Tuning a nanobody against a bacterial small heat shock protein domain

The starting design is a nanobody that lays its CDR2 along a strand of its target, a bacterial SHSP (small heat shock protein) domain-containing protein. All structures and binding effects here are model predictions, and experiments might show something different.

Target sequence: MDDFDRRILEEFKELERQMGRMLRSSSLSRAIPMTSTSGWQPAVDVYETTEDIIVLMDTAGIEIKHLAITAENKRITVEGRRNLPKRGNVCCIHQLEIEMGYFKRTISFPVSVKFSEPAFSCQNGILEIRLPKENKSCSVP

Starting nanobody: EVQLVESGGGVVQPGGSLRLSCVASRITFRLHNMAWYRQTPGNQRDWLATIPKGGLRMYADSVKGRFTVSRDNAKNTVYLQMNSLRPEDTALYYCRDANTNYWGQGTLVTVSS

Folding the sequences together gives this model.
């Protein structure tokens, strides 16, 4: 195996290792949905780059103008409501799995950010909130 | 050059409400991130709320539930609705355009018994 091929394999292994270091979303909330008093919980991923904290939230069916974010130190709390279109003349229900109604999700990260300078976008029902870090460096896991 | 003019400040009793306005000119307002700050004498300006383009609202924890930020892109205006005012809310309130880093002159809010 020549050095070029070995370096490509090592770079691929490093990418796999970096992906393995990414925190899984707070999916433990799926294990205790019956005890939640905050309504349902949208799925969330949190990434850190050199310059930003990036929060991705599944907001399909949620109007952005009805979301509110509260910022505190190293965390944000996102509140909103998901209301899906009504179906006319329903006579029986065979399955209900889509979570709707009020939600409130608190998201923490390990660094301080500039809450006065956010960027956001929403594409295909995924809300991205980008928050510049106070210090431009990556955290050590 | 960017111009931001705040208004709506005044004297109000504790528990009262005020609505601040900030009218922007000479910018494409709908594309800009607008924010509110306040300052007491001898202190740095404190961030209160931000409303980016697209209207997502962000608040400092200290004003959560009492203050509401909003914008009207047709009027080039950003608003701060302040409810349940307390004496510690007494300050000079500033509007900021985060994209250009321009500040208004400020509007004074006094909460006194």
């Amino acid at each position: 195996m020549d050095d070029f091929d070995r370096r490509i394999l090592e770079e691929f292994k490093e990418l796999e290792r970096q992906m393995g270091r990414m925190l899984r979303s707070s999916s433990l909330s799926r294990a205790i949905p019956m005890t939640s008093t905050s309504g349902w919980q949208p799925a969330v991923d949190v990434y850190e780059t050199t310059e930003d904290i990036i929060v991705l939230m599944d907001t399909a069916g949620i109007e952005i103008k009805h979301l509110a974010i509260t910022a505190e130190n190293k965390r944000i709390t996102v509140e909103g409501r998901r209301n899906l279109p009504k179906r006319g003349n329903v006579c029986c229900i065979h399955q209900l799995e889509i979570e709707m109604g009020y939600f409130k999700r608190t998201i923490s990260f390990p660094v301080s950010v500039k809450f006065s300078e956010p960027a956001f976008s929403c594409q295909n029902g995924i809300l991205e909130i980008r928050l510049p870090k106070e210090n431009k460096s990556c955290s050590v896991p | 050059e960017v111009q931001l003019v705040e208004s709506g400040g005044g004297v109000v009793q504790p528990g009262g409400s005020l609505r601040l306005s900030c009218v922007a000119s000479r910018i494409t307002f709908r594309l800009h991130n607008m924010a509110w700050y306040r300052q007491t004498p001898g202190n740095q300006r404190d961030w209160l709320a931000t409303i980016p383009k697209g209207g997502l609202r962000m608040y400092a924890d200290s004003v959560k539930g009492r203050f509401t930020v909003s914008r009207d892109n047709a009027k080039n205006t950003v608003y701060l609705q302040m409810n349940s005012l307390r004496p510690e809310d007494t300050a000079l309130y500033y509007c900021r355009d985060a994209n250009t880093n321009y500040w208004g002159q400020g509007t004074l809010v006094t909460v006194s018994s």

Numbering runs sequentially along each chain, without an antibody scheme. The binder's Arg57, Tyr59 and Asp61 pair backbone to backbone with target Ile69 and Ala71, much as neighbouring strands do in a sheet. Alongside, binder Pro52, Leu56 and Met58 cover a hydrophobic patch formed by target Ile64, Leu67, Ile69, Pro118 and Phe120. Framework Trp47 rests against target Ala71, Phe115 and Ser116, and CDR3's Arg96 forms a salt bridge with target Glu117. Each step mutates the working design, meaning the best so far, and is compared with it.

Which word suits the binding of the M58E variant, stronger or weaker? Prediction: much weaker. Binder Met58 lies against target Ile69 and Pro118, and with glutamate there the model finds no reliable placement for the nanobody. Burying a charge among nonpolar side chains probably costs too much. Met58 stays.

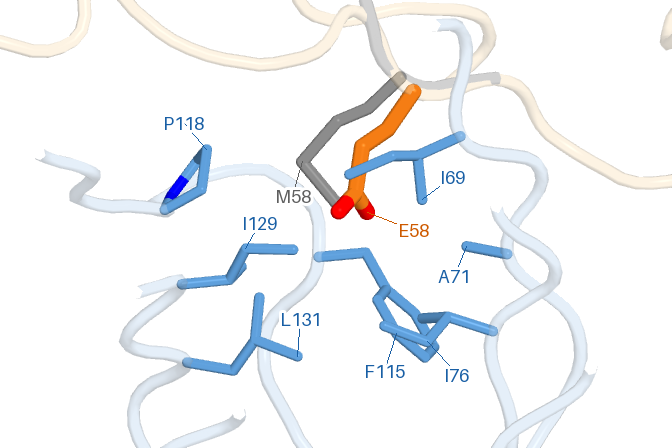
M58E laid onto the earlier design's pose, with the old side chain gray, the new one orange and target residues, including Ile69, Phe115 and Pro118, blue. These views use one predicted model apiece and draw its polar contacts as dashes; the text goes by what most predictions agree on, which may be fewer bonds.

Suppose the working design acquires M58L: which way does binding move? Prediction: probably nowhere. Leucine meets the same target residues, Ile69 and Pro118, and added contacts from binder Trp47 and Thr50 bring no clear benefit. The site seems to accept another hydrophobic side chain of similar size, and the working design keeps methionine.

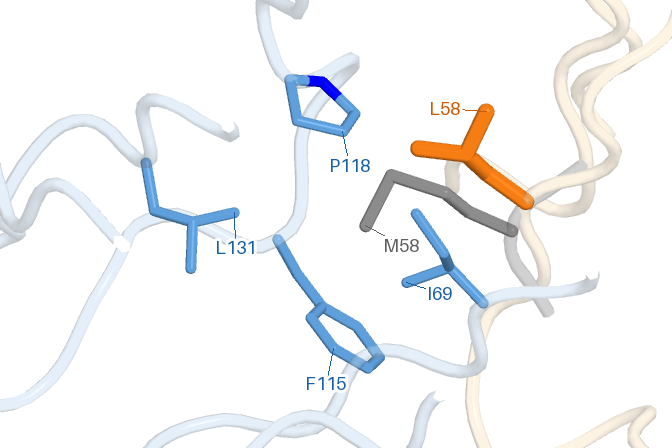
M58L beside target Ile69, Phe115, Pro118 and Leu131.

Is a variant with T50N, Y59K and A98L going to bind worse? Prediction: yes, far worse. Beforehand, binder Thr50 touches target Pro118, Tyr59 pairs with the target strand, and Ala98 in CDR3 has no lasting contact. Afterwards there is no dependable bound structure, so no single mutation can be blamed. All are dropped.

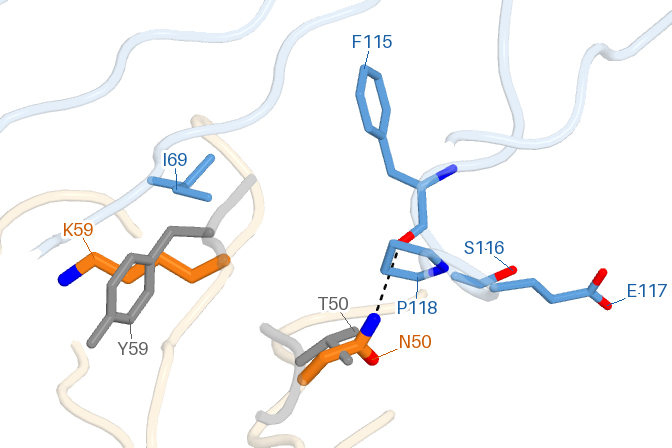
Y59K and T50N near target Ile69, Phe115 and Pro118.

Stronger or weaker: how does the nanobody bind with P52A, K53S and L56I together? Prediction: much stronger. In CDR2, Ala52 keeps proline's contact with target Phe120, while Ser53 gives up lysine's glancing touch of that ring. Ile56 still meets target Ile64, Ile69 and Phe120, but trades Leu67 for Leu127.

Nearby, binder Arg57 gains a backbone pairing with target Leu67 and shifts a hydrogen bond from target Lys65 to His66, and binder Lys64 bonds to target Thr70. The loop may be better seated, though this step cannot divide the credit. All three mutations enter the working design.

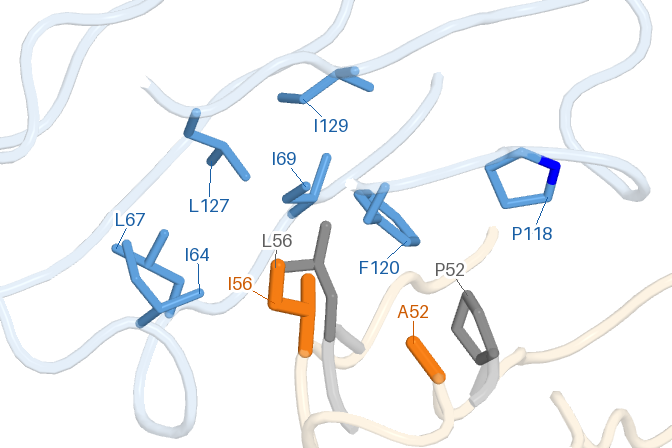
L56I and P52A among target Ile64, Leu67, Ile69, Phe120 and Leu127.

If I56L puts leucine back, where does binding go? Prediction: downward, most likely. Leucine regains target Leu67 and loses Leu127, and binder Arg57 loses its hydrogen bond to the backbone of target His66. These side chains are alike in size and greasiness, so the difference probably lies in where they branch. Ile56 stays.

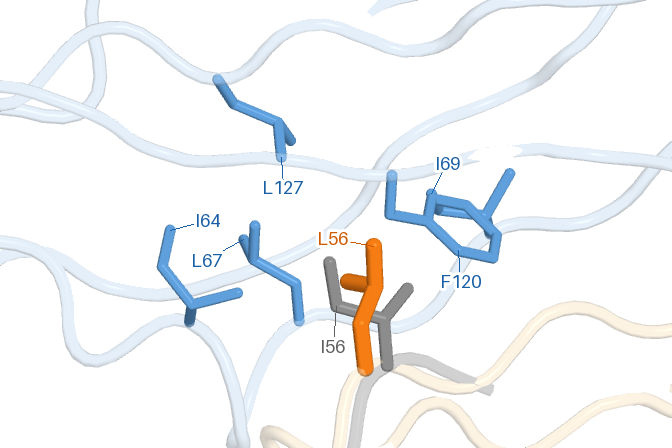
I56L with target Ile64, Leu67, Ile69, Phe120 and Leu127.

Does Y59F make the nanobody bind worse? Prediction: no, it binds about equally. This CDR2 position holds target Ile69 and Ala71 through its backbone, which phenylalanine supplies just as well. The hydrogen bond from binder Lys64 to target Thr70 disappears at no evident cost. The working design retains tyrosine.

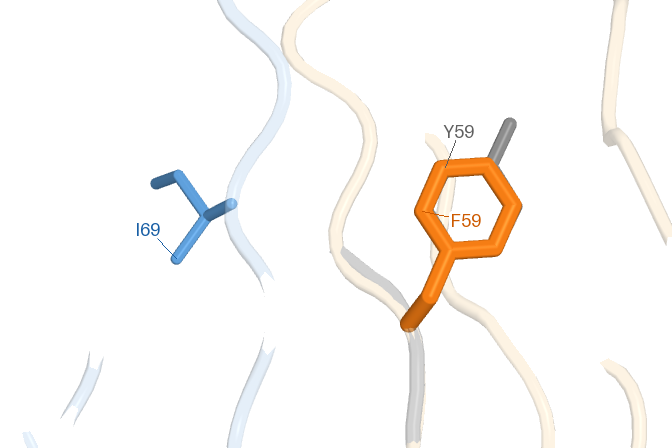
Y59F next to target Ile69.

What is the word for binding after N33M, stronger or weaker? Prediction: stronger. Asn33 in CDR1 only grazes target Pro118, whereas methionine settles against both Pro118 and Phe120. A longer, nonpolar side chain apparently lets CDR1 share in covering the hydrophobic patch, even though binder Lys64 again loses its bond to target Thr70. Met33 is carried forward.

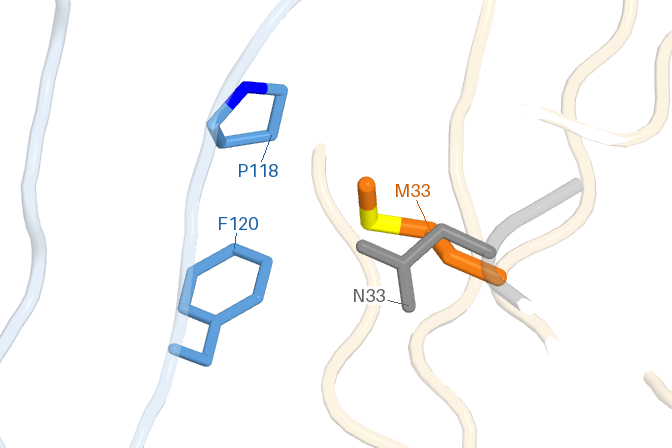
N33M beside target Pro118 and Phe120.

Imagine the working design takes on G55Y: in which direction does binding shift? Prediction: most likely far downward. Gly55 in CDR2 brushes target Lys65 and Leu67. Tyrosine leans on that lysine, but binder Arg57 loses its backbone pairing with target Leu67. Glycine may permit a turn or a close approach that a bulky residue disturbs, and it stays.

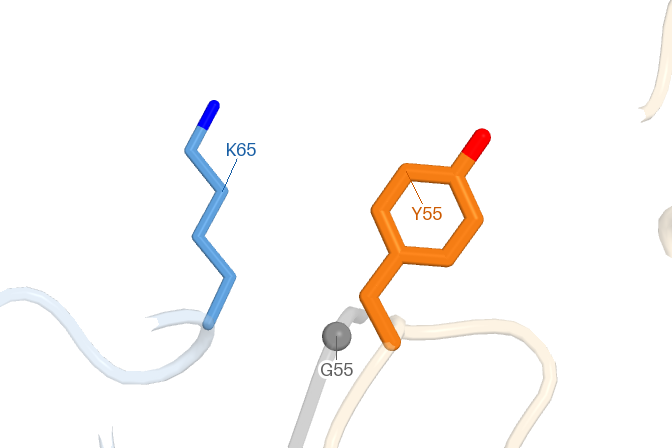
G55Y next to target Lys65.

Will the I56N variant hold the target less well? Prediction: yes, far less well. Binder Ile56 is nestled among target Leu67, Ile69, Phe120 and Leu127, and with asparagine no convincing complex emerges. A polar amide would probably shed its water here and find few hydrogen-bond partners in return. The mutation is discarded.

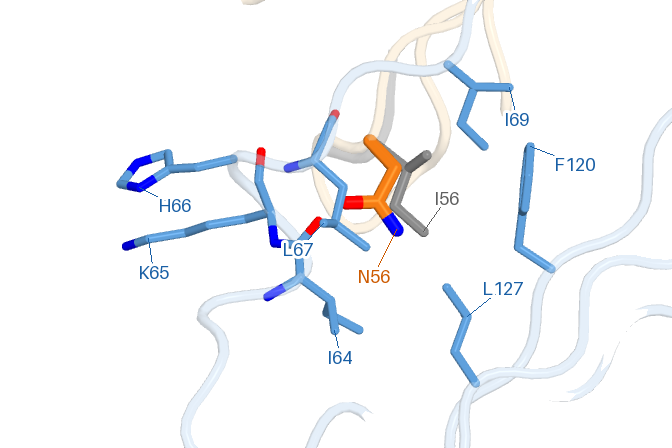
I56N laid onto the earlier design's pose, among target Leu67, Ile69, Phe120 and Leu127.

With Met33 now in the binder, does Y59F make binding stronger or weaker? Prediction: neither, about equal. The backbone bonds to target Ile69 and Ala71 persist, and no other contact changes. Tyrosine's hydroxyl again looks dispensable, but removing it gains nothing, so Tyr59 remains.

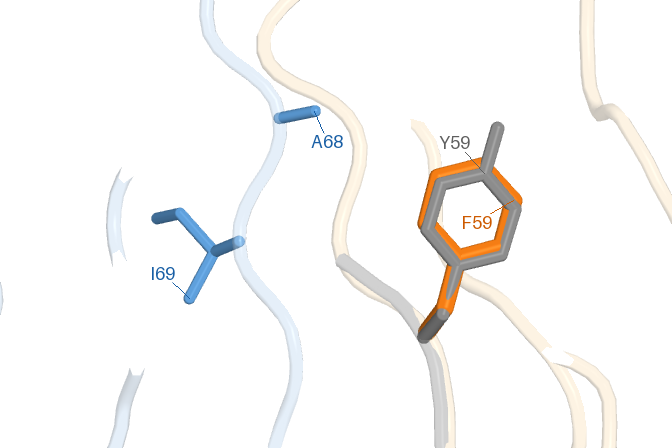
Y59F beside target Ala68 and Ile69.

Were A52P to restore the original proline, which way would binding go? Prediction: steeply downward, most likely. Either residue touches target Phe120, but with proline present, binder Met33 loses its contact with that ring. The rigid, bulkier proline may alter how CDR1 and CDR2 fit around it. Ala52 stays, and this result suggests that it contributes to the earlier gain from three mutations.

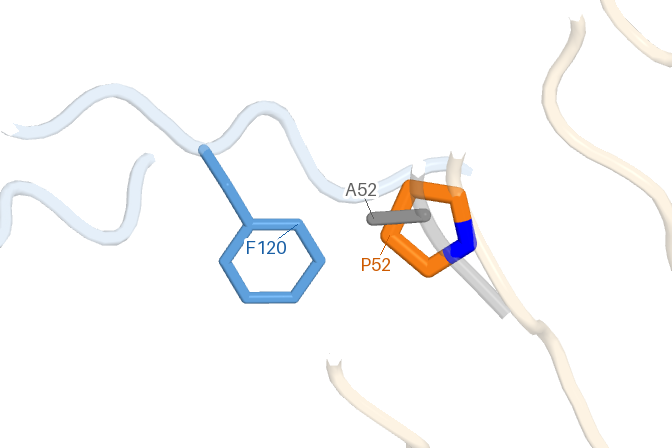
A52P against target Phe120.

Is I56L going to weaken binding in a design that carries Met33? Prediction: yes, binding is worse. This time leucine keeps all of isoleucine's partners, including target Leu127, and adds target Ile64, so its own contacts do not explain the loss. Binder Arg57, however, loses its backbone pairing with target Leu67 while gaining a bond to target Lys65. Both leucine steps rearrange Arg57's hydrogen bonds, hinting that isoleucine positions its neighbour better. Ile56 is retained.

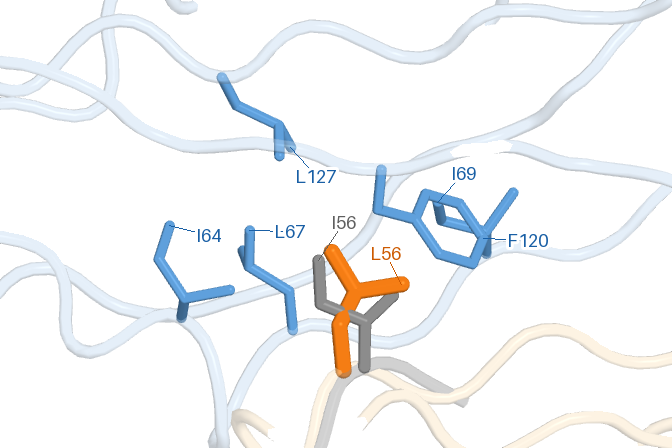
I56L surrounded by target Ile64, Leu67, Ile69, Phe120 and Leu127.

Stronger or weaker: which describes binding with G54M? Prediction: stronger. Gly54 in CDR2 has only a passing contact with target Lys65, while methionine reaches target Ile64, Phe120 and Ser121. Its flexible, nonpolar chain seems to cover more of the patch, and no contact is lost elsewhere. Met54 joins the working design.

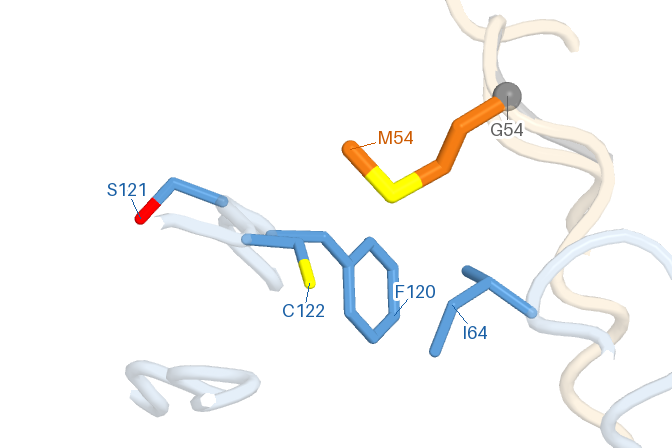
G54M with target Ile64, Phe120, Ser121 and Cys122.

If I56V, R57W and Y59S arrive together, where does binding head? Prediction: most likely a long way down. The shorter Val56 keeps target Ile64 and Phe120 but loses Leu67, Ile69 and Leu127. Trp57 merely skims the surface, without arginine's hydrogen bonds to target His66, Leu67 and Ile69, although Ser59 preserves its own backbone pairing. Binder Met33 also leaves target Phe120, and new contacts from binder Thr50 and Met58 do not compensate. Thinner packing and broken pairing are both plausible causes, and none of these mutations is kept.

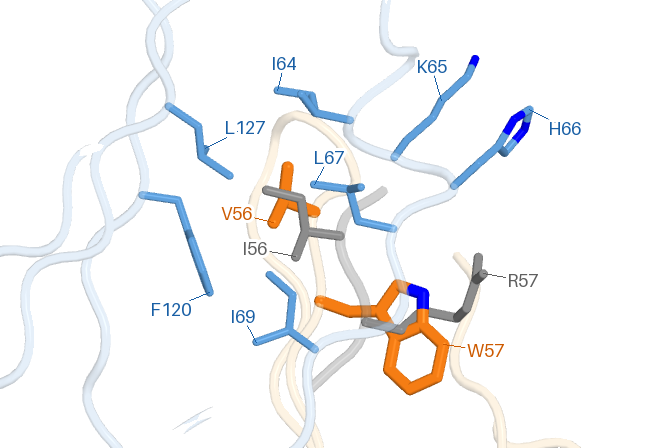
I56V and R57W near target Ile64, His66, Leu67, Ile69 and Phe120.

Does the combination of A52I, M58E and Y59F bind worse? Prediction: yes, much worse. In the working design, Ala52 touches target Phe120, Met58 meets target Ile69, Phe115 and Pro118, and Tyr59 pairs with the strand. The variant cannot be placed with any certainty. The earlier single mutations make M58E a likely cause and Y59F an unlikely one, while the effect of A52I is unknown. The working design is unchanged.

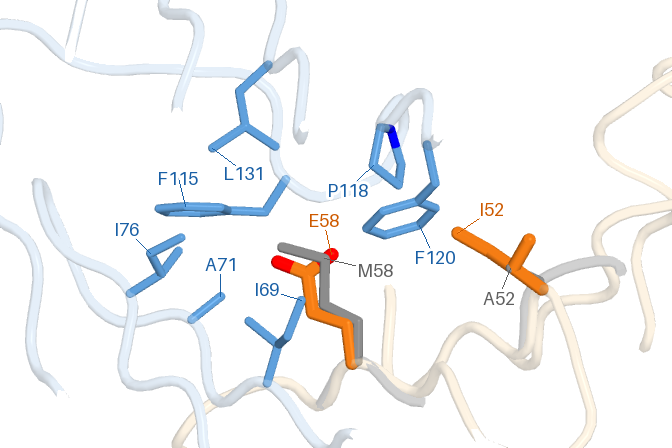
M58E and A52I laid onto the earlier design's pose, near target Ile69, Phe115, Pro118 and Phe120.

For M54R, Y59L and R96W together, is the word stronger or weaker? Prediction: much weaker. Arg54 hardly reaches target Ile64 and Lys65, giving up methionine's hold on target Phe120 and Ser121. Leu59 keeps the backbone bonds, and Trp96 in CDR3 rests on target Ser116 and Glu117, where arginine only grazes Ser116. Other contacts appear at that edge, but binder Met33 loses target Phe120, and binder Ile56 loses target Leu67 and Leu127. The set appears to trade central packing for peripheral contacts, and it is dropped.

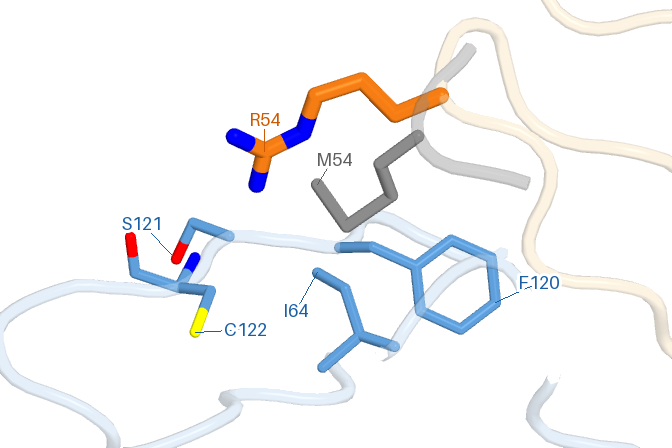
M54R beside target Ile64, Phe120, Ser121 and Cys122.

Suppose the working design acquires M33V: how does binding move? Prediction: sharply downward, most likely. Binder Met33 spans target Pro118 and Phe120, whereas valine makes no consistent contact, and a new one between binder Tyr37 and target Ser116 does not make up for it. Valine is hydrophobic too, so reach seems to matter here. Met33 stays.

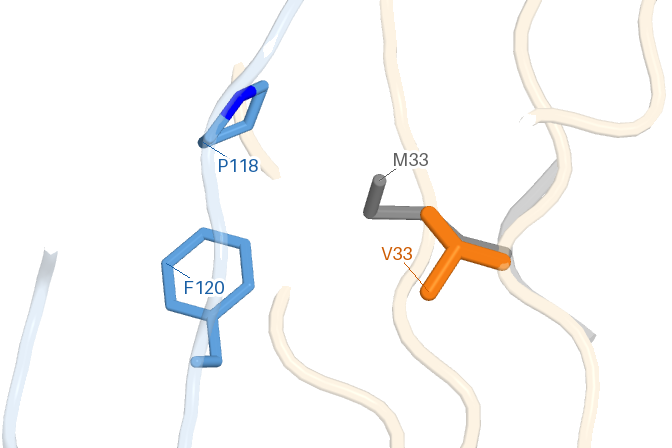
M33V near target Pro118 and Phe120.

The best design overall carries N33M, P52A, K53S, G54M and L56I. It is predicted to bind far better than the starting nanobody, and its interface is modelled with confidence.

Final nanobody: EVQLVESGGGVVQPGGSLRLSCVASRITFRLHMMAWYRQTPGNQRDWLATIASMGIRMYADSVKGRFTVSRDNAKNTVYLQMNSLRPEDTALYYCRDANTNYWGQGTLVTVSS

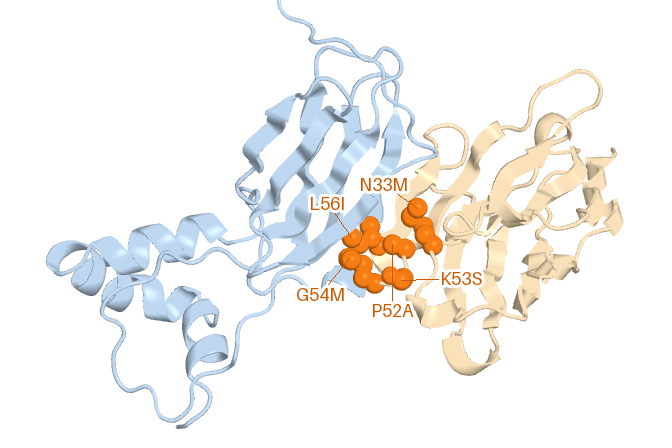
The whole final complex, with the target pale blue, the binder pale orange and the side chains that differ from the start as orange spheres.

What, then, does this target want from a binder? The predictions favor backbone pairing with target Leu67, Ile69 and Ala71, supplied by binder Arg57, Tyr59 and Asp61, with framework Trp47 lying alongside. Tyrosine and phenylalanine serve equally at binder position 59, while Arg57 also uses its side chain to hold the backbone of target His66.

Beside that pairing, the predictions favor well-fitted nonpolar side chains around target Phe120. On the binder, that means long, flexible methionines at 33 and 54, a small alanine at 52, isoleucine in preference to leucine at 56, and methionine or leucine at 58, with glycine left at 55. They argue against a short side chain at 33, proline at 52, a bulky ring at 55, a polar amide at 56 and a negative charge at 58. New contacts elsewhere are not expected to help when they come at the expense of the backbone pairing or the packing around target Phe120.